A nanobody against ribosomal protein uL30

The target is uL30, a protein of the large ribosomal subunit, and the binder is a nanobody, the single variable domain of a heavy-chain antibody.

Target sequence: MSAKKSASKATVTVQQIGSPLRREPSQRQTLIGLGLNKMRRTKTLEDTPAVRGMINKVAHLVRVVDEA

Starting nanobody sequence: QVQLVQSGGGLVQAGGSLRLSCAASVRIPGFFQVGWYRQAPGKQRELVADIAKHGKLYYADSGKGRFTISRDNAKNTVYLQMNRLKPEDTAVYYCHAVIIGDTIQRAWGQGTQVTVSS

Predicted starting complex, target first:
């Protein structure tokens, strides 16, 4: 019997892949708002308009990590 | 709706090479991220490589130095060139894309088997 993974509604996991150093201060604040403050740190977030906006704002500094 | 159609794959001897292709049904430039995952029998699916929206490349350690991801925007296609293949690379390879807009859309290709014999 396989354990059924409990499905979280609408989440996204992101990983920091770039440094906000030498970038506009708002980009660093956006990473902090995502819970990202260190290279390669991952964070699972609820898929909300605010989270999506933040991810798009720092699209060059983060990666989506999908579990499938 | 985004559709991803894969081609390539198959059986190859250790040390050999394969190129996987992934054609998108819509324009790729709008993708937040596009790349490749793989899943070996009994293992969790793992990221192999991807290309971020602004062209930044990522390679997982397992294929780093042997695998090259690229895209051809004119053909709306993403490629994974796999060189010096090892039996440990045997897996089903999946193309994966993410679009982040009013929702997060995820698309997966159908999967293609890569088998590396010793």

The site on the target spans a helix bearing Arg52, Ile55 and Asn56, strands bearing Val12, Arg63 and Val64, and loops bearing Ile17, His60 and Asp66. At the start, the nanobody's CDR1 lies against Ile55 and Val64, its CDR2 against Ile17 and Arg63, and its CDR3 between the helix and Asp66. Residues are numbered sequentially along each chain, not by an antibody scheme.

All structures and outcomes here are computed predictions, untested by experiment. Each variant is made from the best design so far, the incumbent, and compared with it.

1. Changing glutamine 33 to asparagine in CDR1 leaves predicted binding essentially unchanged. The shorter amide keeps the hydrogen bond to the backbone of target Val64 and still rests on Arg63, though it no longer packs against Val64. The binder's Ile100 also loses packing on the target helix. These losses appear tolerable, and the starting design remains the incumbent.

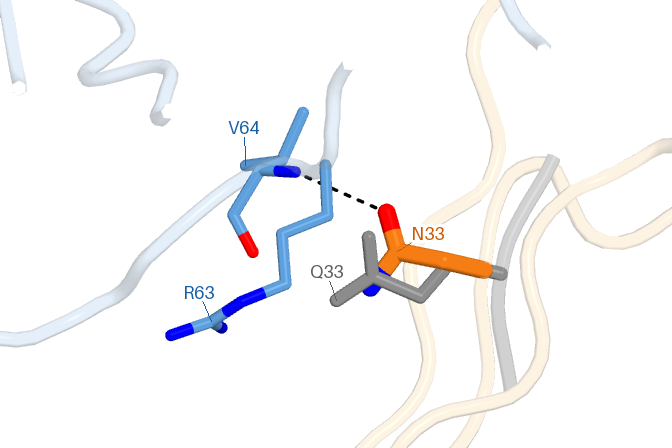
Glutamine 33 to asparagine beside target Arg63 and Val64, with the old side chain gray, the new one orange and the target's residues blue. Only one of the repeated predictions is pictured each time, with dashes for its possible hydrogen bonds; the text follows the consensus of the predictions, so the two can differ.

2. With aspartate 102 to arginine in CDR3, predicted affinity stays about level. Both residues hydrogen-bond to target Arg52 through their own backbone, which probably explains why reversing the side chain's charge matters so little. Aspartate stays.

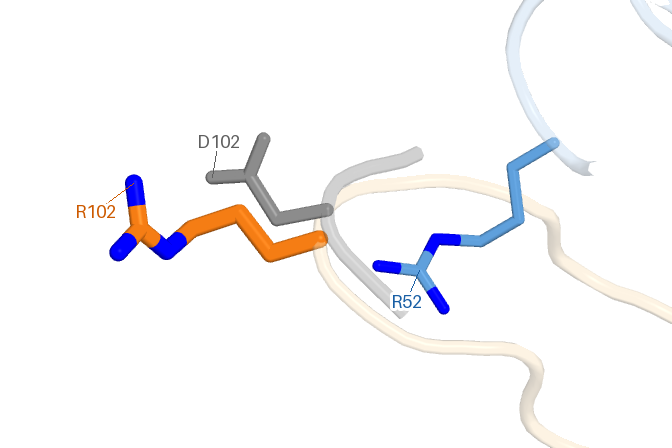
Aspartate 102 to arginine, with target Arg52.

3. Glutamine 33 to proline, together with aspartate 102 to glutamate, is strongly disfavored by the calculation. No reliable binding pose emerges, so there are no new contacts to compare. Proline is the likelier culprit, since it restricts the backbone and has no amide to offer target Val64, while position 102 has already tolerated a more drastic change. The pair is not separated, however, and both are discarded.

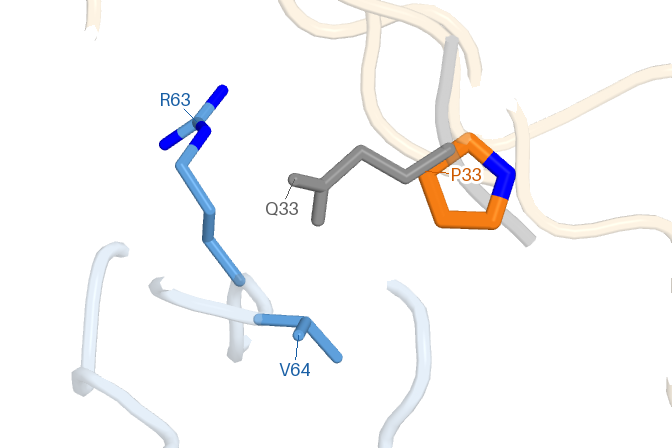
Glutamine 33 to proline near target Arg63 and Val64, with the variant laid onto the earlier design's pose.

4. Substituting leucine 57 to phenylalanine in CDR2 makes no appreciable difference to predicted binding. Neither side chain touches the target consistently, so the larger ring presumably has nothing to pack against. Leucine is retained.

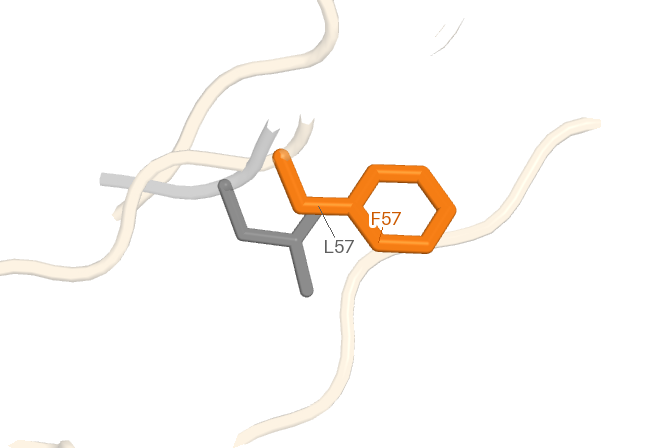
Leucine 57 to phenylalanine, with no target residue near enough to be drawn.

5. When aspartate 50 to asparagine in CDR2 is combined with threonine 103 to arginine in CDR3, predicted binding is improved. Position 50 gives up its salt bridge with target Arg63 and now only grazes that residue, while position 103 is in marginal contact with target Arg52 both before and after. These contacts do not explain the gain, and neither substitution can be credited alone. Both pass into the new incumbent.

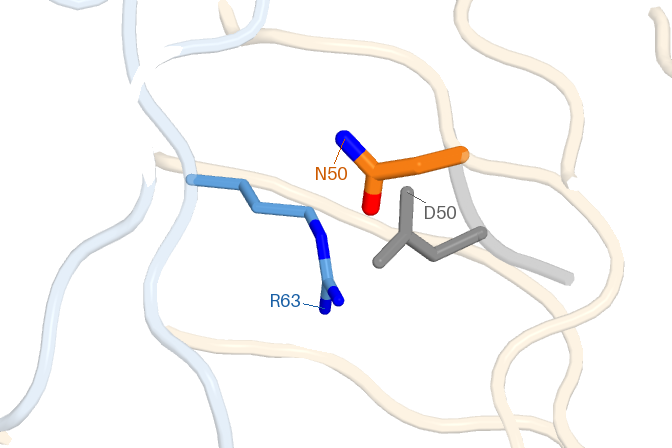
Aspartate 50 to asparagine, with target Arg63.

6. On changing isoleucine 100 to tyrosine in CDR3, predicted affinity falls sharply. Isoleucine packs against Arg52, Ile55 and Asn56 on the target helix, and its backbone hydrogen-bonds to Asn56. With tyrosine, the complex has no dependable pose. A long aromatic side chain with a polar tip may simply not fit where the compact aliphatic one sits. The incumbent stands.

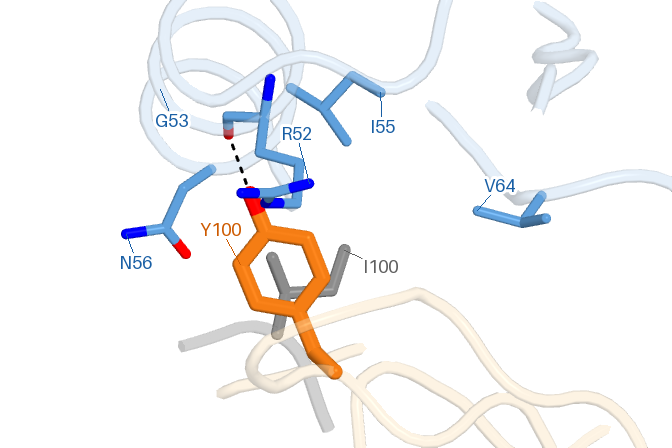
Isoleucine 100 to tyrosine among target Arg52, Gly53, Ile55, Asn56 and Val64.

7. Glutamine 33 to threonine gives a much lower predicted affinity. The hydrogen bond to the backbone of target Val64 survives, but packing on Arg63 and Val64 does not. The surroundings also shift: binder Tyr37 and Leu47 lose target Arg63, and binder Tyr58 loses Ile17, although binder Phe32 gains packing. Since asparagine was tolerated, shortening alone seems an insufficient explanation, and threonine's branching next to the backbone may be what unsettles the fit. Glutamine stays.

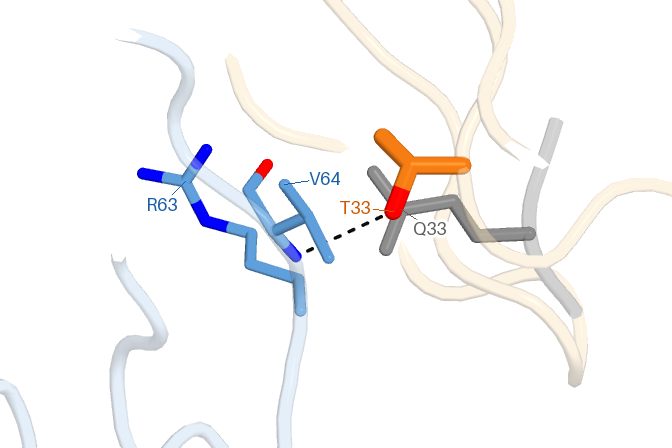
Glutamine 33 to threonine, with target Arg63 and Val64.

8. Predicted binding is reduced by arginine 106 to tyrosine in CDR3. The ring packs on target Val64 and Asp66 but cannot reproduce arginine's salt bridge with Asp66. Elsewhere, new CDR2 contacts appear, while a salt bridge between binder Asp61 and target Arg40 disappears. Added packing seems a poor exchange for charge pairing here, and the variant is dropped.

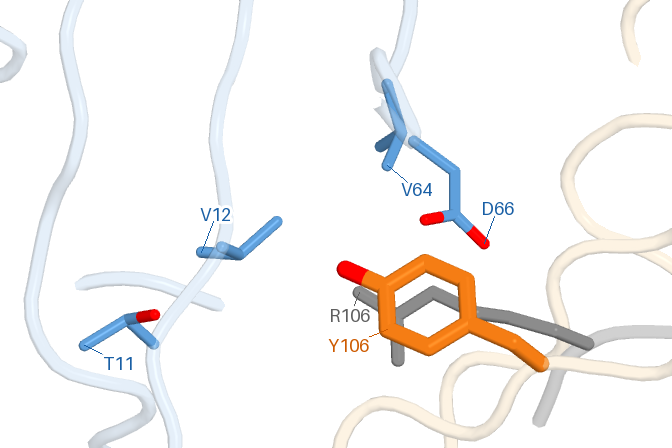
Arginine 106 to tyrosine near target Thr11, Val12, Val64 and Asp66.

9. With alanine 52 to leucine in CDR2, predicted affinity rises. Alanine only brushes target Ala59 and His60, whereas leucine reaches far enough to pack on Ile17. Contacts around target Arg63 are redistributed, and binder Tyr37 moves from that residue to Asp66. The gain plausibly comes from covering a nonpolar side chain that alanine is too small to reach. This variant becomes the incumbent.

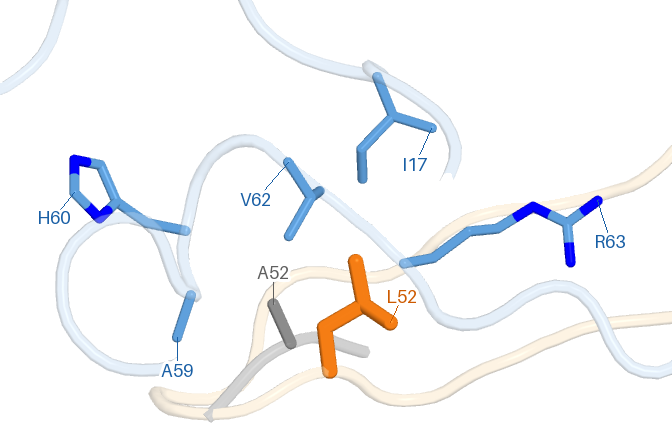
Alanine 52 to leucine among target Ile17, Ala59, His60, Val62 and Arg63.

10. For leucine 52 to arginine, predicted binding is greatly reduced. Arginine still packs on target Ile17, but binder Tyr58 loses its own contact there and binder Tyr37 loses Asp66. A positive charge placed beside a hydrophobic residue, and near the target's Arg63, is probably costly. Leucine is kept.

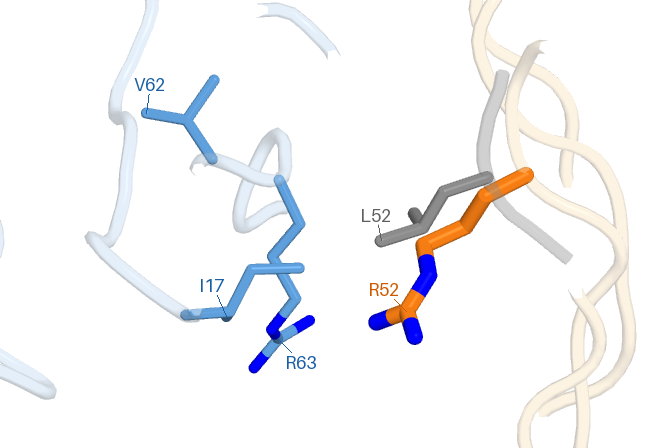
Leucine 52 to arginine, with target Ile17, Val62 and Arg63.

11. The substitution lysine 56 to arginine in CDR2 is neither favored nor disfavored by the calculation. Both side chains lie against target Ile17, and the hydrogen bond to the target backbone merely moves from His60 to Ile17. Either long, basic residue appears able to do the job, and lysine remains.

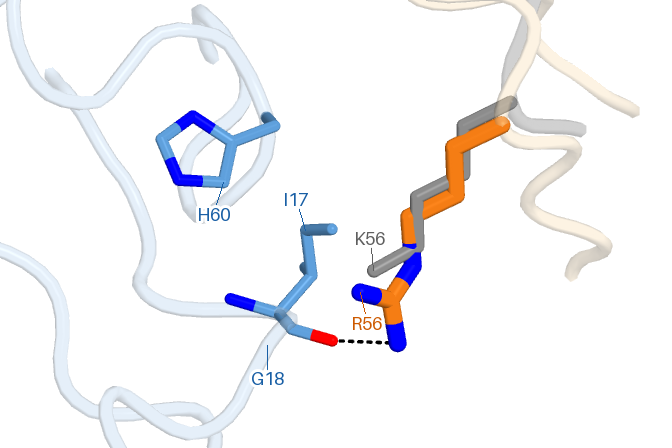
Lysine 56 to arginine near target Ile17, Gly18 and His60.

12. Pairing leucine 52 to phenylalanine with histidine 96 to serine, in CDR3, makes predicted affinity far lower. Phenylalanine packs on target Ile17 and Arg63, but serine abandons the hydrogen bond and packing that histidine provides at Asp66. Binder Tyr37 also loses contact with target Asp66 and Glu67, and binder Tyr58 with Ile17. Crowding by the ring, a weaker hold on Asp66, or both could be responsible. Neither substitution is carried forward.

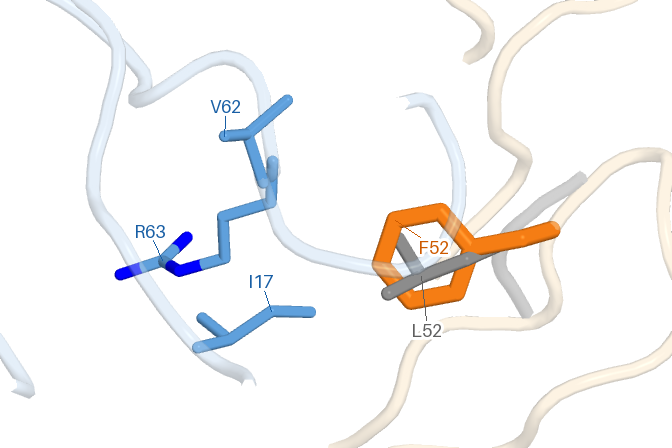
Leucine 52 to phenylalanine, with target Ile17, Val62 and Arg63.

13. Histidine 54 to serine in CDR2 is favored by the calculation. The histidine has no lasting contact with the target, whereas serine packs on target His60. In addition, binder Gln33 regains packing on target Arg63, and binder Asn50 forms a hydrogen bond to it. The smaller residue may let the loop settle closer. Serine joins the incumbent.

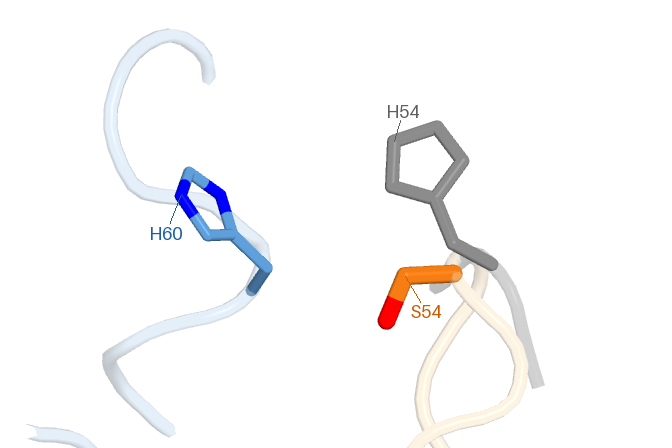
Histidine 54 to serine, with target His60.

14. Arginine 106 to tyrosine is made again in this background, and predicted affinity falls. Tyrosine now packs on target Val64 and Glu67, leaving Asp66 without the salt bridge. The binder's framework loses contacts too, Tyr37 with target Glu67 and Gln44 with Ala68. The same result in two backgrounds supports the inference that the charge pair matters, and arginine stays.

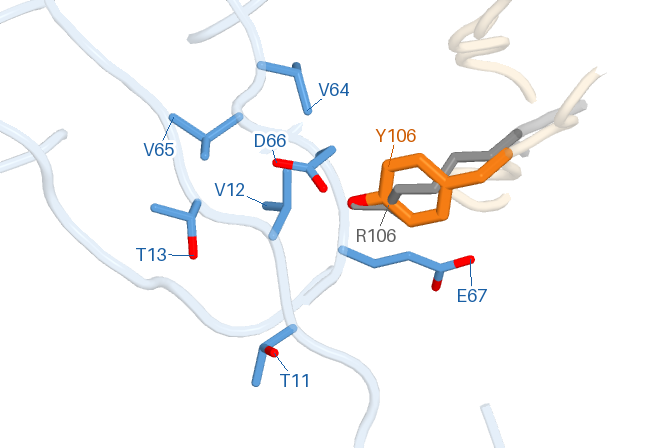
Arginine 106 to tyrosine near target Thr11, Val12, Thr13, Val64, Val65, Asp66 and Glu67.

15. After phenylalanine 32 to leucine in CDR1, predicted binding is about the same. Leucine keeps the packing on target Ile55 and Ala59 but not on Val64, and binder Gln33 and Asn50 lose their contacts with target Arg63. Hydrophobic cover of this patch seems to matter more than aromatic character. The incumbent keeps phenylalanine.

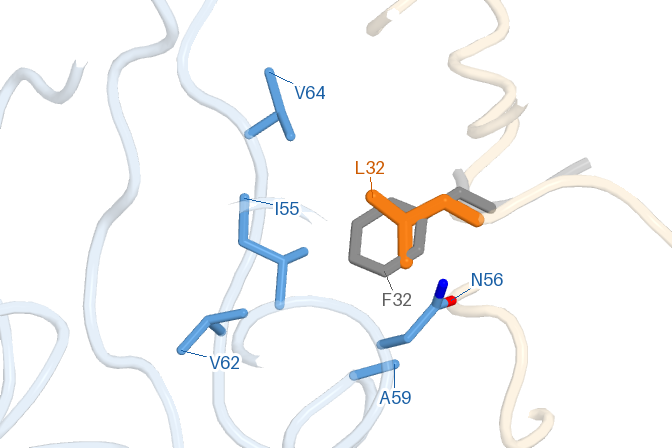
Phenylalanine 32 to leucine among target Ile55, Asn56, Ala59, Val62 and Val64.

16. Leucine 52 to isoleucine leaves predicted affinity much as it was. The isomer still packs on target Ile17, with His60 replacing Arg63 as its other neighbor. Binder Asn50 loses its hydrogen bond and binder Lys56 its packing, without evident cost. A medium-sized aliphatic side chain of either shape appears to suit the position, and leucine remains.

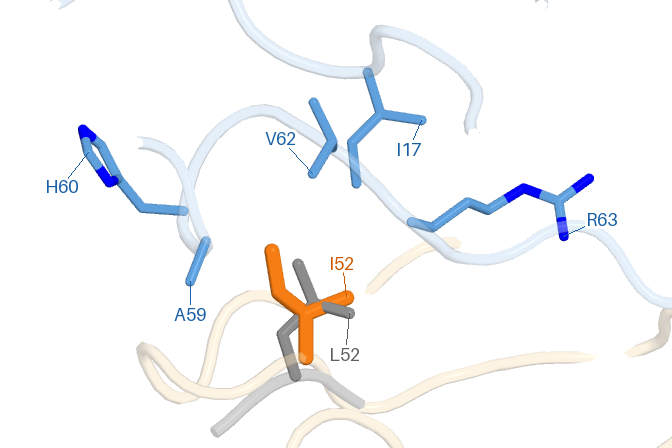
Leucine 52 to isoleucine, with target Ile17, Ala59, His60, Val62 and Arg63.

17. With tyrosine 58 to phenylalanine in CDR2 and arginine 103 to phenylalanine in CDR3, predicted binding is reduced. Phe58 preserves the packing on target Ile17 and Arg63 and adds Arg40, while position 103 stays on the fringe of the interface. Hydrogen bonds from binder Asn50 to target Arg63 and from the binder's Ile104 backbone to target Asp47 are lost, though binder Ile100 gains contact with Asn56. The decline cannot be assigned to either substitution, and both are set aside.

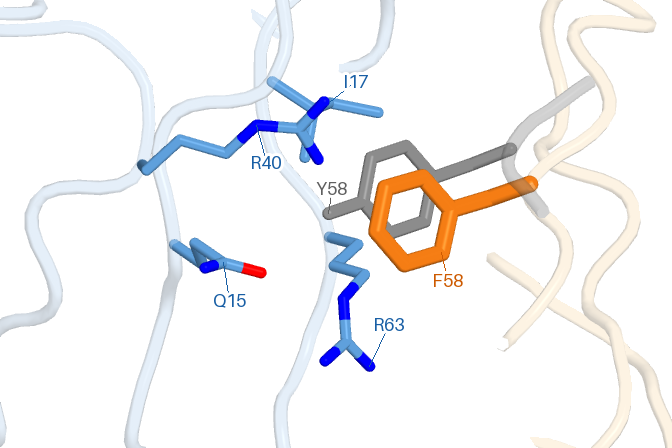
Tyrosine 58 to phenylalanine near target Gln15, Ile17, Arg40 and Arg63.

The best design overall is variant 13, which carries aspartate 50 to asparagine, alanine 52 to leucine, histidine 54 to serine and threonine 103 to arginine. Its predicted binding is greatly improved over the start, and its interface is modelled with confidence.

Final nanobody sequence: QVQLVQSGGGLVQAGGSLRLSCAASVRIPGFFQVGWYRQAPGKQRELVANILKSGKLYYADSGKGRFTISRDNAKNTVYLQMNRLKPEDTAVYYCHAVIIGDRIQRAWGQGTQVTVSS

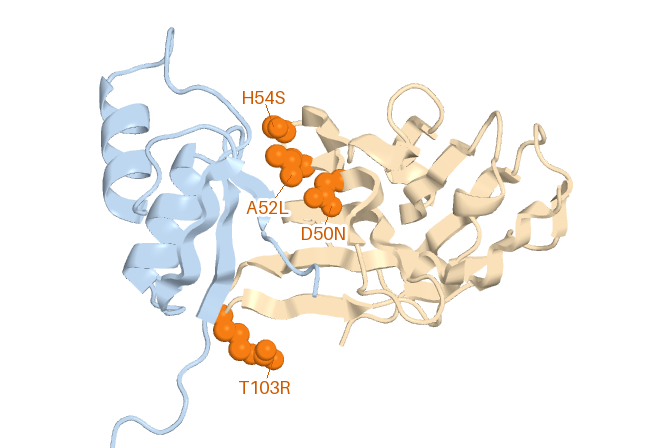
The whole final complex, with the target pale blue, the binder pale orange and the side chains that differ from the start as orange spheres.

Against this target, the predictions favor hydrophobic side chains of the proper size. Binder position 52 does best with leucine or isoleucine against target Ile17, position 100 with isoleucine on the helix, and position 32 with phenylalanine or leucine over Ile55 and Ala59. A small serine at 54 suits the approach to target His60.

Among polar contacts, they favor an amide at binder position 33 for the backbone of target Val64, and arginine at 106 for Asp66, which binder His96 and Tyr37 also engage. Binder Asn50 and Arg103 are favored as a pair, so a salt bridge to target Arg63 appears dispensable. Binder positions 56, 57 and 102 tolerate the single substitutions tried. The choices predicted to harm binding are arginine at 52, threonine at 33 and tyrosine at 100 or 106. Proline at 33, phenylalanine at 52, 58 or 103, and serine at 96 also deserve caution, though each is disfavored only in combination with another change.